Student: What is the starting design, and how does it sit on its target?

The target is a PadR N-terminal domain-containing transcription regulator: MQSNSADGNLLRGTLDFLLLASLEHGPLYGLRIIQDVQQRTGGHFNFKEGTLYPALHRLEKRALLRAETRPSDTGGPPRKYYHLTPTGLSELTRQREEQRAHARALRPYLEFS

The starting design is a 76-residue minibinder: SLGDVSEADMRLAARVVRILRRARRRGETFTQEDQQRAAKRLLGEAPGGDENAPQRLQNIQKVAMILFMEYLRLSQ

Here is the predicted structure of the unmutated complex.
């Protein structure tokens, strides 16, 4: 099936949104991002490191987030933390507005009674 | 793009979301893969052959994802 870029864009767009949203309230390292997405979605998305890190790399290349290696306070191994940039926050805000507009248009097809 | 989704396919997407909501109320995990399987099954139950099935599945998944993301926001 080669509905290719449209299907890839939908899944990628959803992953991008969830990653940006995970970083909204402070920097996280990769495993914490995976856990946050899993918790927020009730296990609907359970991304592995092989999916996560290419997505983080793509977002970093777009300057939506940046990485910082922090030394451990307790002498453990350093960890790579990801920070949402101001451009990344603007993009997250734009995507929320778009999602809300789409959901409003579609809500009549759900009968919440 | 949402203007291209038929009312029938919007209703199929709503059925997928109801399955997800029911699973969550029972404490069950409903994965993205489960969502795709449900959409395929419901589309396969539709009458007649469907030469547009790949496009319809894509549209159903798009609508279901939008509604699911809205549901999660309302559920928190």
């Amino acid at each position: 099936m080669q509905s290719n870029s449209a299907d890839g864009n939908l899944l990628r767009g959803t992953l991008d949104f969830l990653l940006l949203a995970s970083l909204e309230h402070g920097p996280l390292y990769g495993l914490r991002i995976i856990q946050d997405v899993q918790q927020r979605t009730g296990g609907h998305f359970n991304f592995k490191e092989g999916t996560l890190y290419p997505a983080l790399h793509r977002l970093e290349k777009r300057a939506l987030l940046r990485a910082e290696t922090r030394p451990s306070d307790t002498g453990g191994p350093p960890r790579k933390y990801y920070h949402l940039t101001p451009t990344g926050l603007s993009e997250l805000t734009r995507q929320r507005e778009e999602q809300r507009a789409h959901a409003r248009a579609l809500r009549p097809y759900l009968e919440f009674s | 793009s949402l203007g291209d989704v038929s009312e029938a396919d919007m209703r199929l997407a709503a059925r997928v979301v109801r399955i997800l909501r029911r699973a969550r109320r029972r404490g069950e995990t409903f994965t993205q893969e489960d969502q795709q399987r449900a959409a395929k099954r419901l589309l396969g139950e539709a009458p007649g052959g469907d030469e547009n099935a790949p496009q319809r599945l894509q549209n159903i998944q798009k609508v279901a994802m939008i509604l699911f993301m809205e549901y999660l926001r309302l559920s928190q």

Tutor: Every structure and binding outcome here is computed, not measured. The binder's third helix does much of the packing. Its Val63, Ile66 and Leu67 gather around target Leu106, Met65 meets target Phe45, Met69 rests on target Phe17, and Glu70 forms a salt bridge with target Arg107. From the first helix, Glu7, Met10 and Ala14 lie against target Tyr109. Binder Phe30, Gln32 and Gln35 hydrogen-bond to His44 in a target loop.

Student: What happens when the binder takes glutamine 35 to asparagine and arginine 73 to methionine?

Tutor: Predicted binding is much weaker. Gln35, in the second helix, hydrogen-bonds to target His44 and lies against it, while Arg73, just past the third helix, sits near the like charges of target Arg100 and Arg107. The mutant cannot be placed reliably, so its contacts are unknown. The shorter asparagine may fall short of His44, but the two substitutions are not separated here.

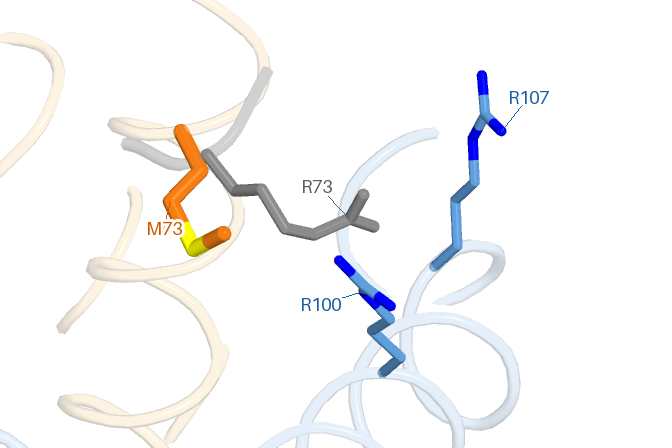
Arginine 73 to methionine, with the old side chain in gray, the new one in orange, and target Arg100 and Arg107 in blue. Dashes in these pictures mark polar contacts in a single prediction; the text follows the consensus of the predictions, so the two can differ.

Student: What about methionine 69 to glutamate, in the third helix?

Tutor: That makes predicted binding far weaker. Met69 lies against the aromatic target Phe17, and with glutamate no dependable bound arrangement emerges. A likely reason is that a carboxylate must shed water to enter this nonpolar patch and gets little in return.

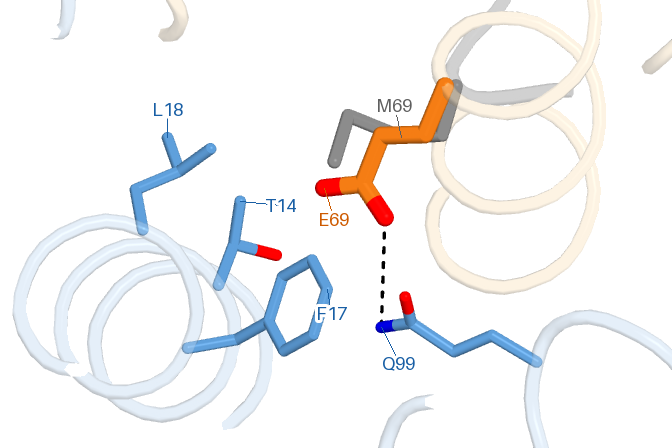
Methionine 69 to glutamate, with target Thr14, Phe17, Leu18 and Gln99.

Student: And arginine 73 to aspartate?

Tutor: Predicted binding is about the same, so the starting design remains the current lead. The positive charge near target Arg100 and Arg107 is gone, but Asp73 only grazes Arg100. Elsewhere, binder Ala14 picks up target Leu110. The apparent repulsion may cost little, perhaps because water screens it.

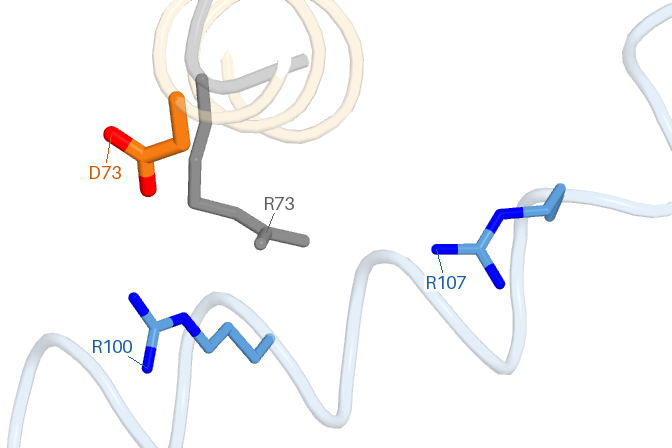
Arginine 73 to aspartate, with target Arg100 and Arg107.

Student: How does arginine 24 to phenylalanine fare alongside glutamine 58 to aspartate?

Tutor: The pair gives much weaker predicted binding. Arg24, in the first helix, only brushes target Thr41 and Gly42, while Gln58, in the third, rests on target Ala6 and Asp7. The mutant's placement is uncertain. An aspartate beside target Asp7 could be repelled, though the phenylalanine could also be responsible.

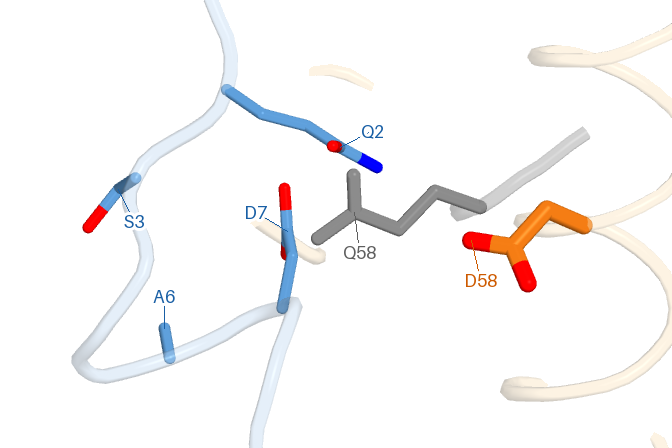
Glutamine 58 to aspartate, with target Gln2, Ser3, Ala6 and Asp7.

Student: What does methionine 69 to histidine do?

Tutor: Predicted binding is far weaker, and there is no trustworthy picture of the complex. Methionine can bend to fit against target Phe17, whereas histidine carries a rigid, polar ring. Together with the glutamate result, this suggests that the site needs a nonpolar side chain.

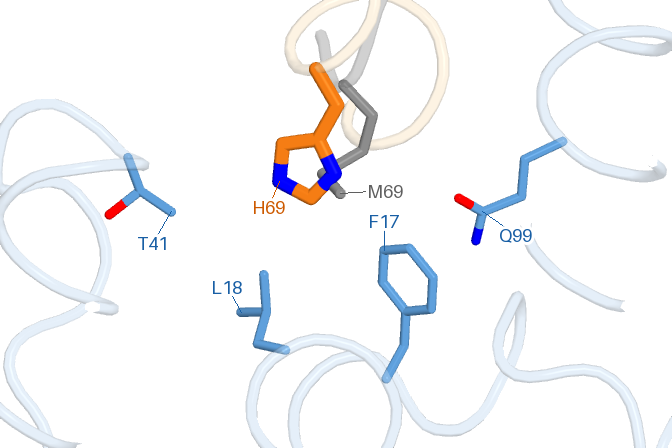
Methionine 69 to histidine, with target Phe17, Leu18, Thr41 and Gln99.

Student: And threonine 31 to serine, in the loop before the second helix?

Tutor: This mutant has weaker predicted binding. Serine keeps the hydroxyl and drops a methyl group, and both residues merely skim target Gly43 and His44. The contacts do not explain the loss.

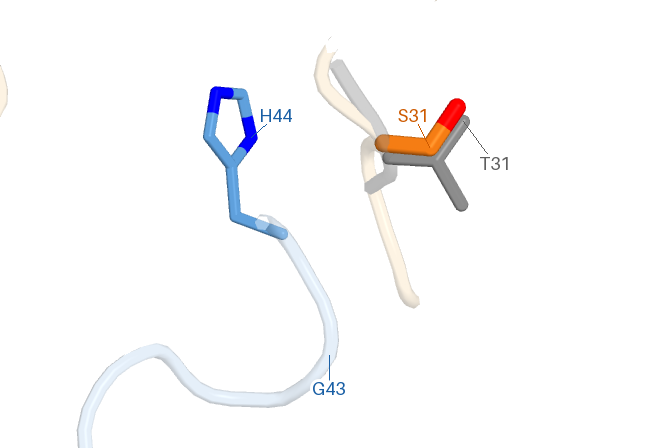
Threonine 31 to serine, with target Gly43 and His44.

Student: What comes of leucine 72 to phenylalanine, at the end of the third helix?

Tutor: Predicted binding is essentially unchanged, and the substitution is not kept. Leu72 touches target Thr41, and the larger ring also reaches target Leu18 and Arg40. Binder Phe68 gains target Phe45, while binder Arg73 comes near the like charge of target Arg96. Touching more of the target does not necessarily improve a design.

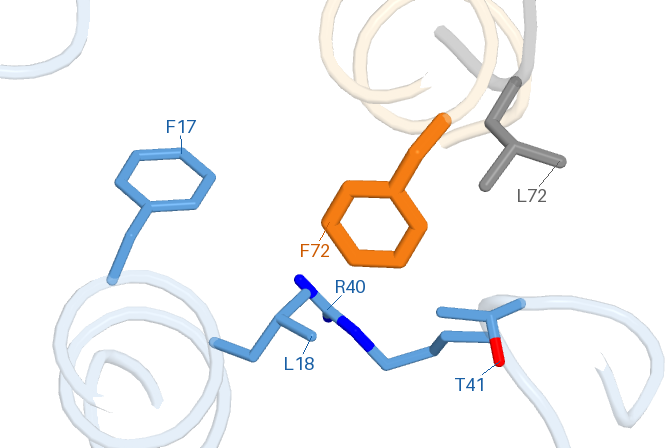
Leucine 72 to phenylalanine, with target Phe17, Leu18, Arg40 and Thr41.

Student: How about glutamine 32 to asparagine, in the second helix?

Tutor: It weakens predicted binding. Gln32 shares a backbone-to-backbone hydrogen bond with target His44 and nestles against both that residue and target Phe45. The mutant has no reliable placement. Asparagine offers the same backbone, so the shorter side chain may be losing packing that holds this pairing in position.

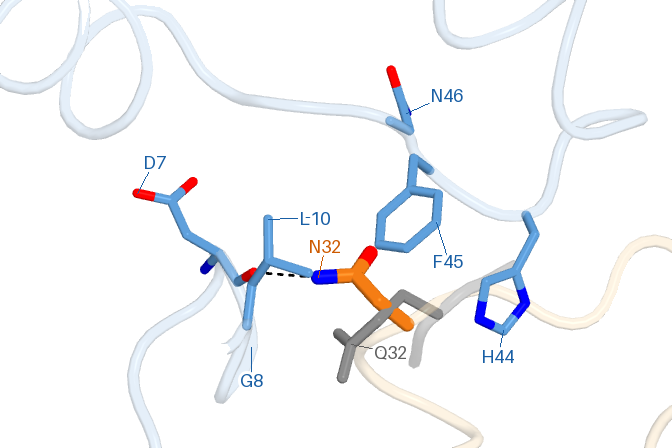
Glutamine 32 to asparagine, with target residues including His44, Phe45 and Asn46.

Student: What if valine 63 to tryptophan comes with isoleucine 66 to leucine?

Tutor: Then predicted binding is much weaker. Both original residues face target Leu106 from the third helix. Ile66 also meets target His102 and Ala103, and its backbone hydrogen-bonds to target Gln99. Where the mutant sits is unclear. Tryptophan may be too bulky, or leucine may branch in the wrong place, but neither can be singled out.

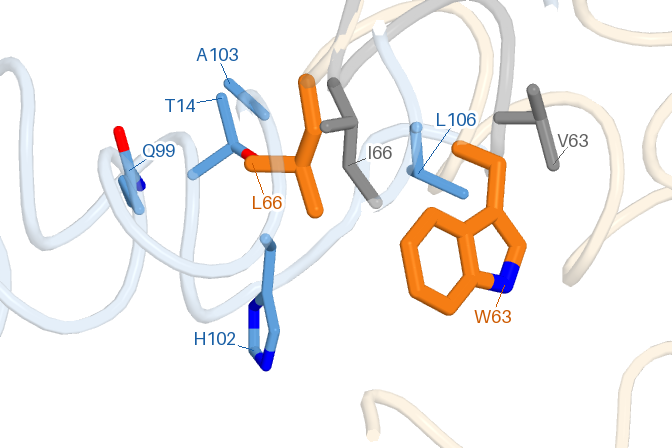
Valine 63 to tryptophan and isoleucine 66 to leucine, with target residues including Gln99, His102, Ala103 and Leu106.

Student: And arginine 21 to leucine with glutamine 35 to asparagine?

Tutor: Predicted binding comes out far weaker, with no dependable model of the complex. Arg21, in the first helix, has no consistent target contact, whereas Gln35 hydrogen-bonds to target His44. Both mutants carrying Asn35 fare badly, which points toward glutamine's reach mattering, although that substitution never appears alone.

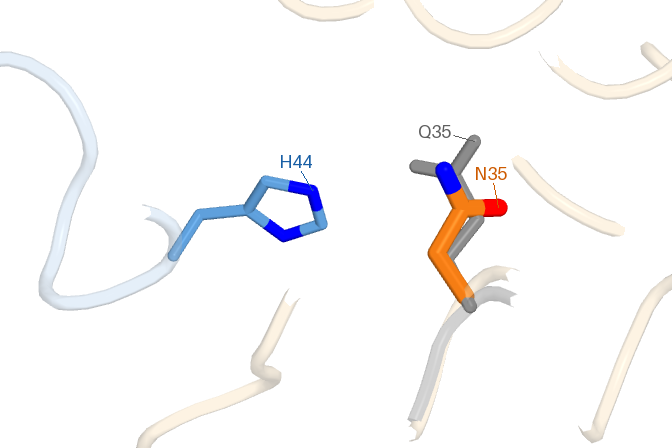
Glutamine 35 to asparagine, with target His44.

Student: What is the effect of glutamine 58 to phenylalanine?

Tutor: There is no real change in predicted binding, so the starting design is still the current lead. The ring keeps the contact with target Ala6 and trades target Asp7 for Leu10, while binder Gln61 gains a hydrogen bond to that aspartate. These exchanges may roughly cancel.

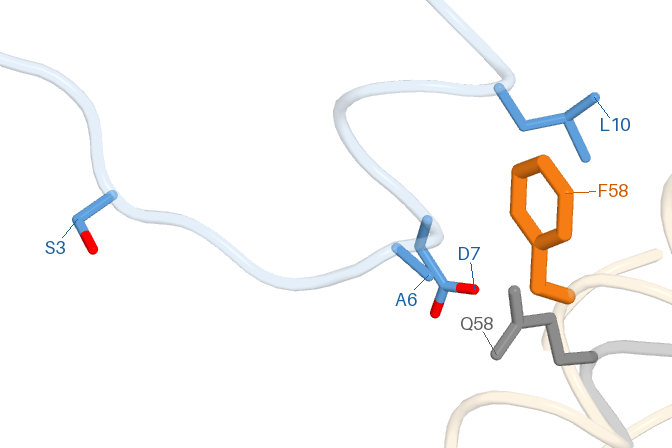
Glutamine 58 to phenylalanine, with target Ser3, Ala6, Asp7 and Leu10.

Student: What about methionine 65 to asparagine, in the third helix?

Tutor: Predicted binding is stronger, and this mutant becomes the current lead. Asn65 keeps methionine's contact with target Phe45 and adds target Thr14. Nearby, binder Leu20 settles against target His44, binder Gln32 gains a hydrogen bond to that histidine, and binder Met69 reaches target Gln99. A smaller, polar residue may suit the neighboring threonine and let the target loop seat more closely.

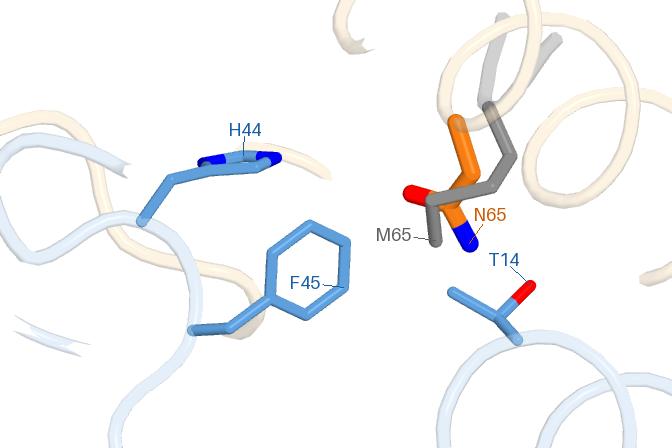
Methionine 65 to asparagine, with target Thr14, His44 and Phe45.

Student: With Asn65 carried forward, how do glutamine 58 to arginine and glutamate 70 to aspartate fare?

Tutor: Together they give stronger predicted binding, and both join the current lead. In the Asn65 design, Gln58 has no lasting target contact, and Arg58 only brushes target Ala6 and Leu10. Asp70, like glutamate, lies on target Ala103 and forms a salt bridge with target Arg107.

Elsewhere, binder Arg18 gains a hydrogen bond to the backbone of target Tyr109, and binder Gln61 meets target Leu10. Binder Met69 loses target Leu18, and binder Arg73 loses target Arg100. The shorter acid might adjust how the helices sit, or arginine might complement nearby target Asp7, but the credit cannot be divided.

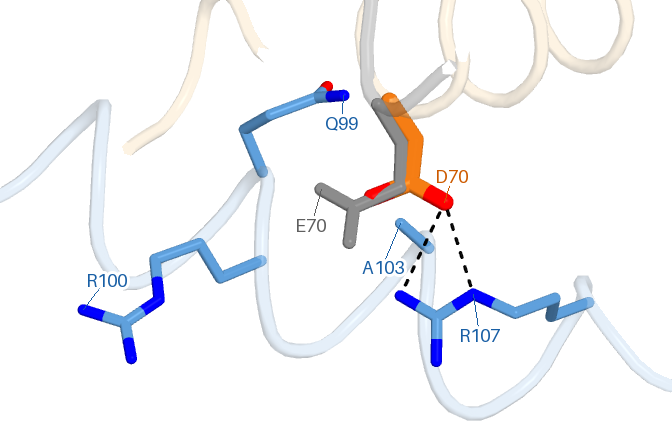
Glutamate 70 to aspartate, with target Gln99, Arg100, Ala103 and Arg107.

Student: What do methionine 69 to leucine and arginine 73 to aspartate do to the current lead?

Tutor: Predicted binding stays about level, and neither is kept. Met69 touches target Thr14, Phe17 and Gln99, of which leucine retains only Phe17. Arg73 has no stable partner here, Asp73 just grazes target Arg100, and binder Gln61 loses target Leu10. Unlike glutamate and histidine in the starting design, leucine seems tolerated at 69, probably because it preserves nonpolar packing.

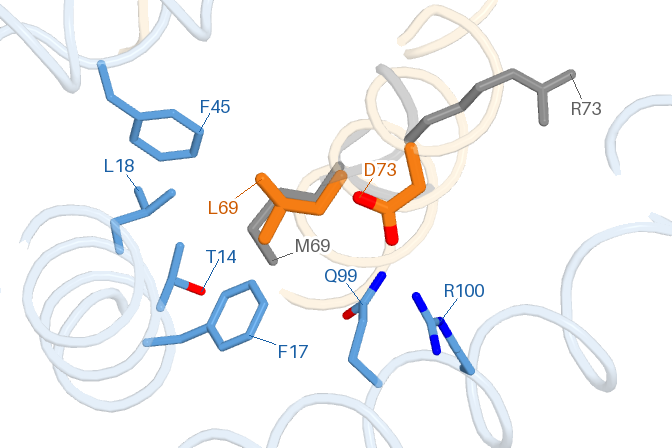
Methionine 69 to leucine and arginine 73 to aspartate, with target residues including Thr14, Phe17, Gln99 and Arg100.

Student: And methionine 10 to tyrosine, in the first helix?

Tutor: Here predicted binding is much weaker. Both side chains lie against target Leu106 and Tyr109, so the contacts alone do not account for it. Possibly a broad, rigid ring fits poorly where flexible methionine adapts.

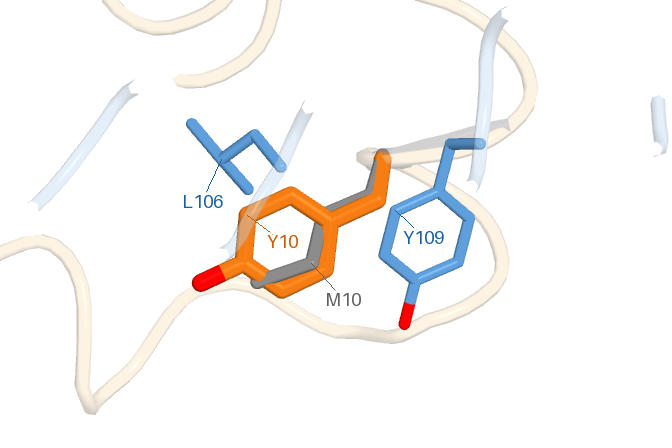
Methionine 10 to tyrosine, with target Leu106 and Tyr109.

Student: How about threonine 31 to serine with methionine 69 to leucine?

Tutor: Predicted binding is much the same, so the current lead stands. Ser31 skims target Gly43 and His44 just as threonine does, and Leu69 again holds target Phe17 while giving up target Thr14 and Gln99. Serine alone is unfavorable in the starting design, so its effect seems to depend on the surrounding sequence.

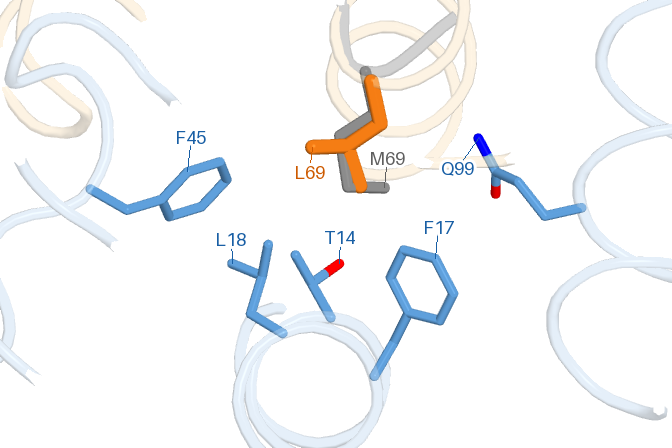
Methionine 69 to leucine, with target Thr14, Phe17, Leu18, Phe45 and Gln99.

Student: Which design is best overall?

Tutor: It is the one combining methionine 65 to asparagine, glutamine 58 to arginine and glutamate 70 to aspartate. Its predicted binding is much stronger than the starting design's, and its interface is modelled with confidence.

Its sequence is: SLGDVSEADMRLAARVVRILRRARRRGETFTQEDQQRAAKRLLGEAPGGDENAPQRLRNIQKVANILFMDYLRLSQ

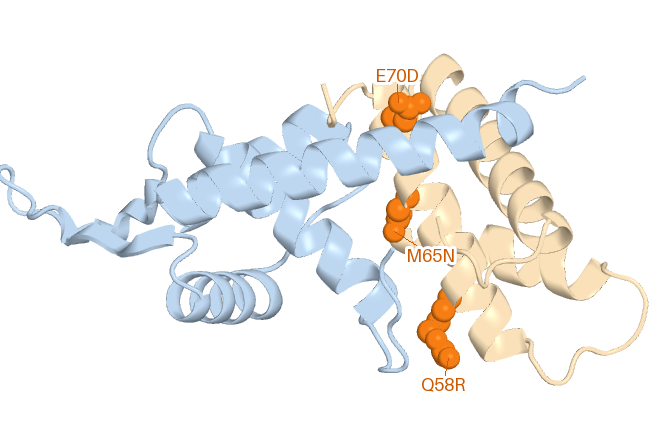
The whole final complex, with the target in pale blue, the binder in pale orange, and the substituted Arg58, Asn65 and Asp70 side chains as orange spheres.

Student: So what does this target want from a binder?

Tutor: The predictions favor well-fitted nonpolar side chains against its helices: binder Met10 on target Leu106 and Tyr109, binder Val63, Ile66 and Leu67 around that same leucine, and methionine or leucine at binder 69 against target Phe17. At the target's His44 and Phe45, they favor glutamine at binder 32, probably also at 35, and the compact asparagine at 65. They also favor binder Asp70, facing target Arg107, in combination with binder Arg58.

They disfavor charged or polar residues at binder 69, tyrosine at 10 and a shorter amide at 32. Paired substitutions also cast doubt on Asn35, on Trp63 with Leu66, and on Phe24 with Asp58. Adding a phenylalanine at binder 58 or 72, or reversing the charge at 73, brings no predicted gain.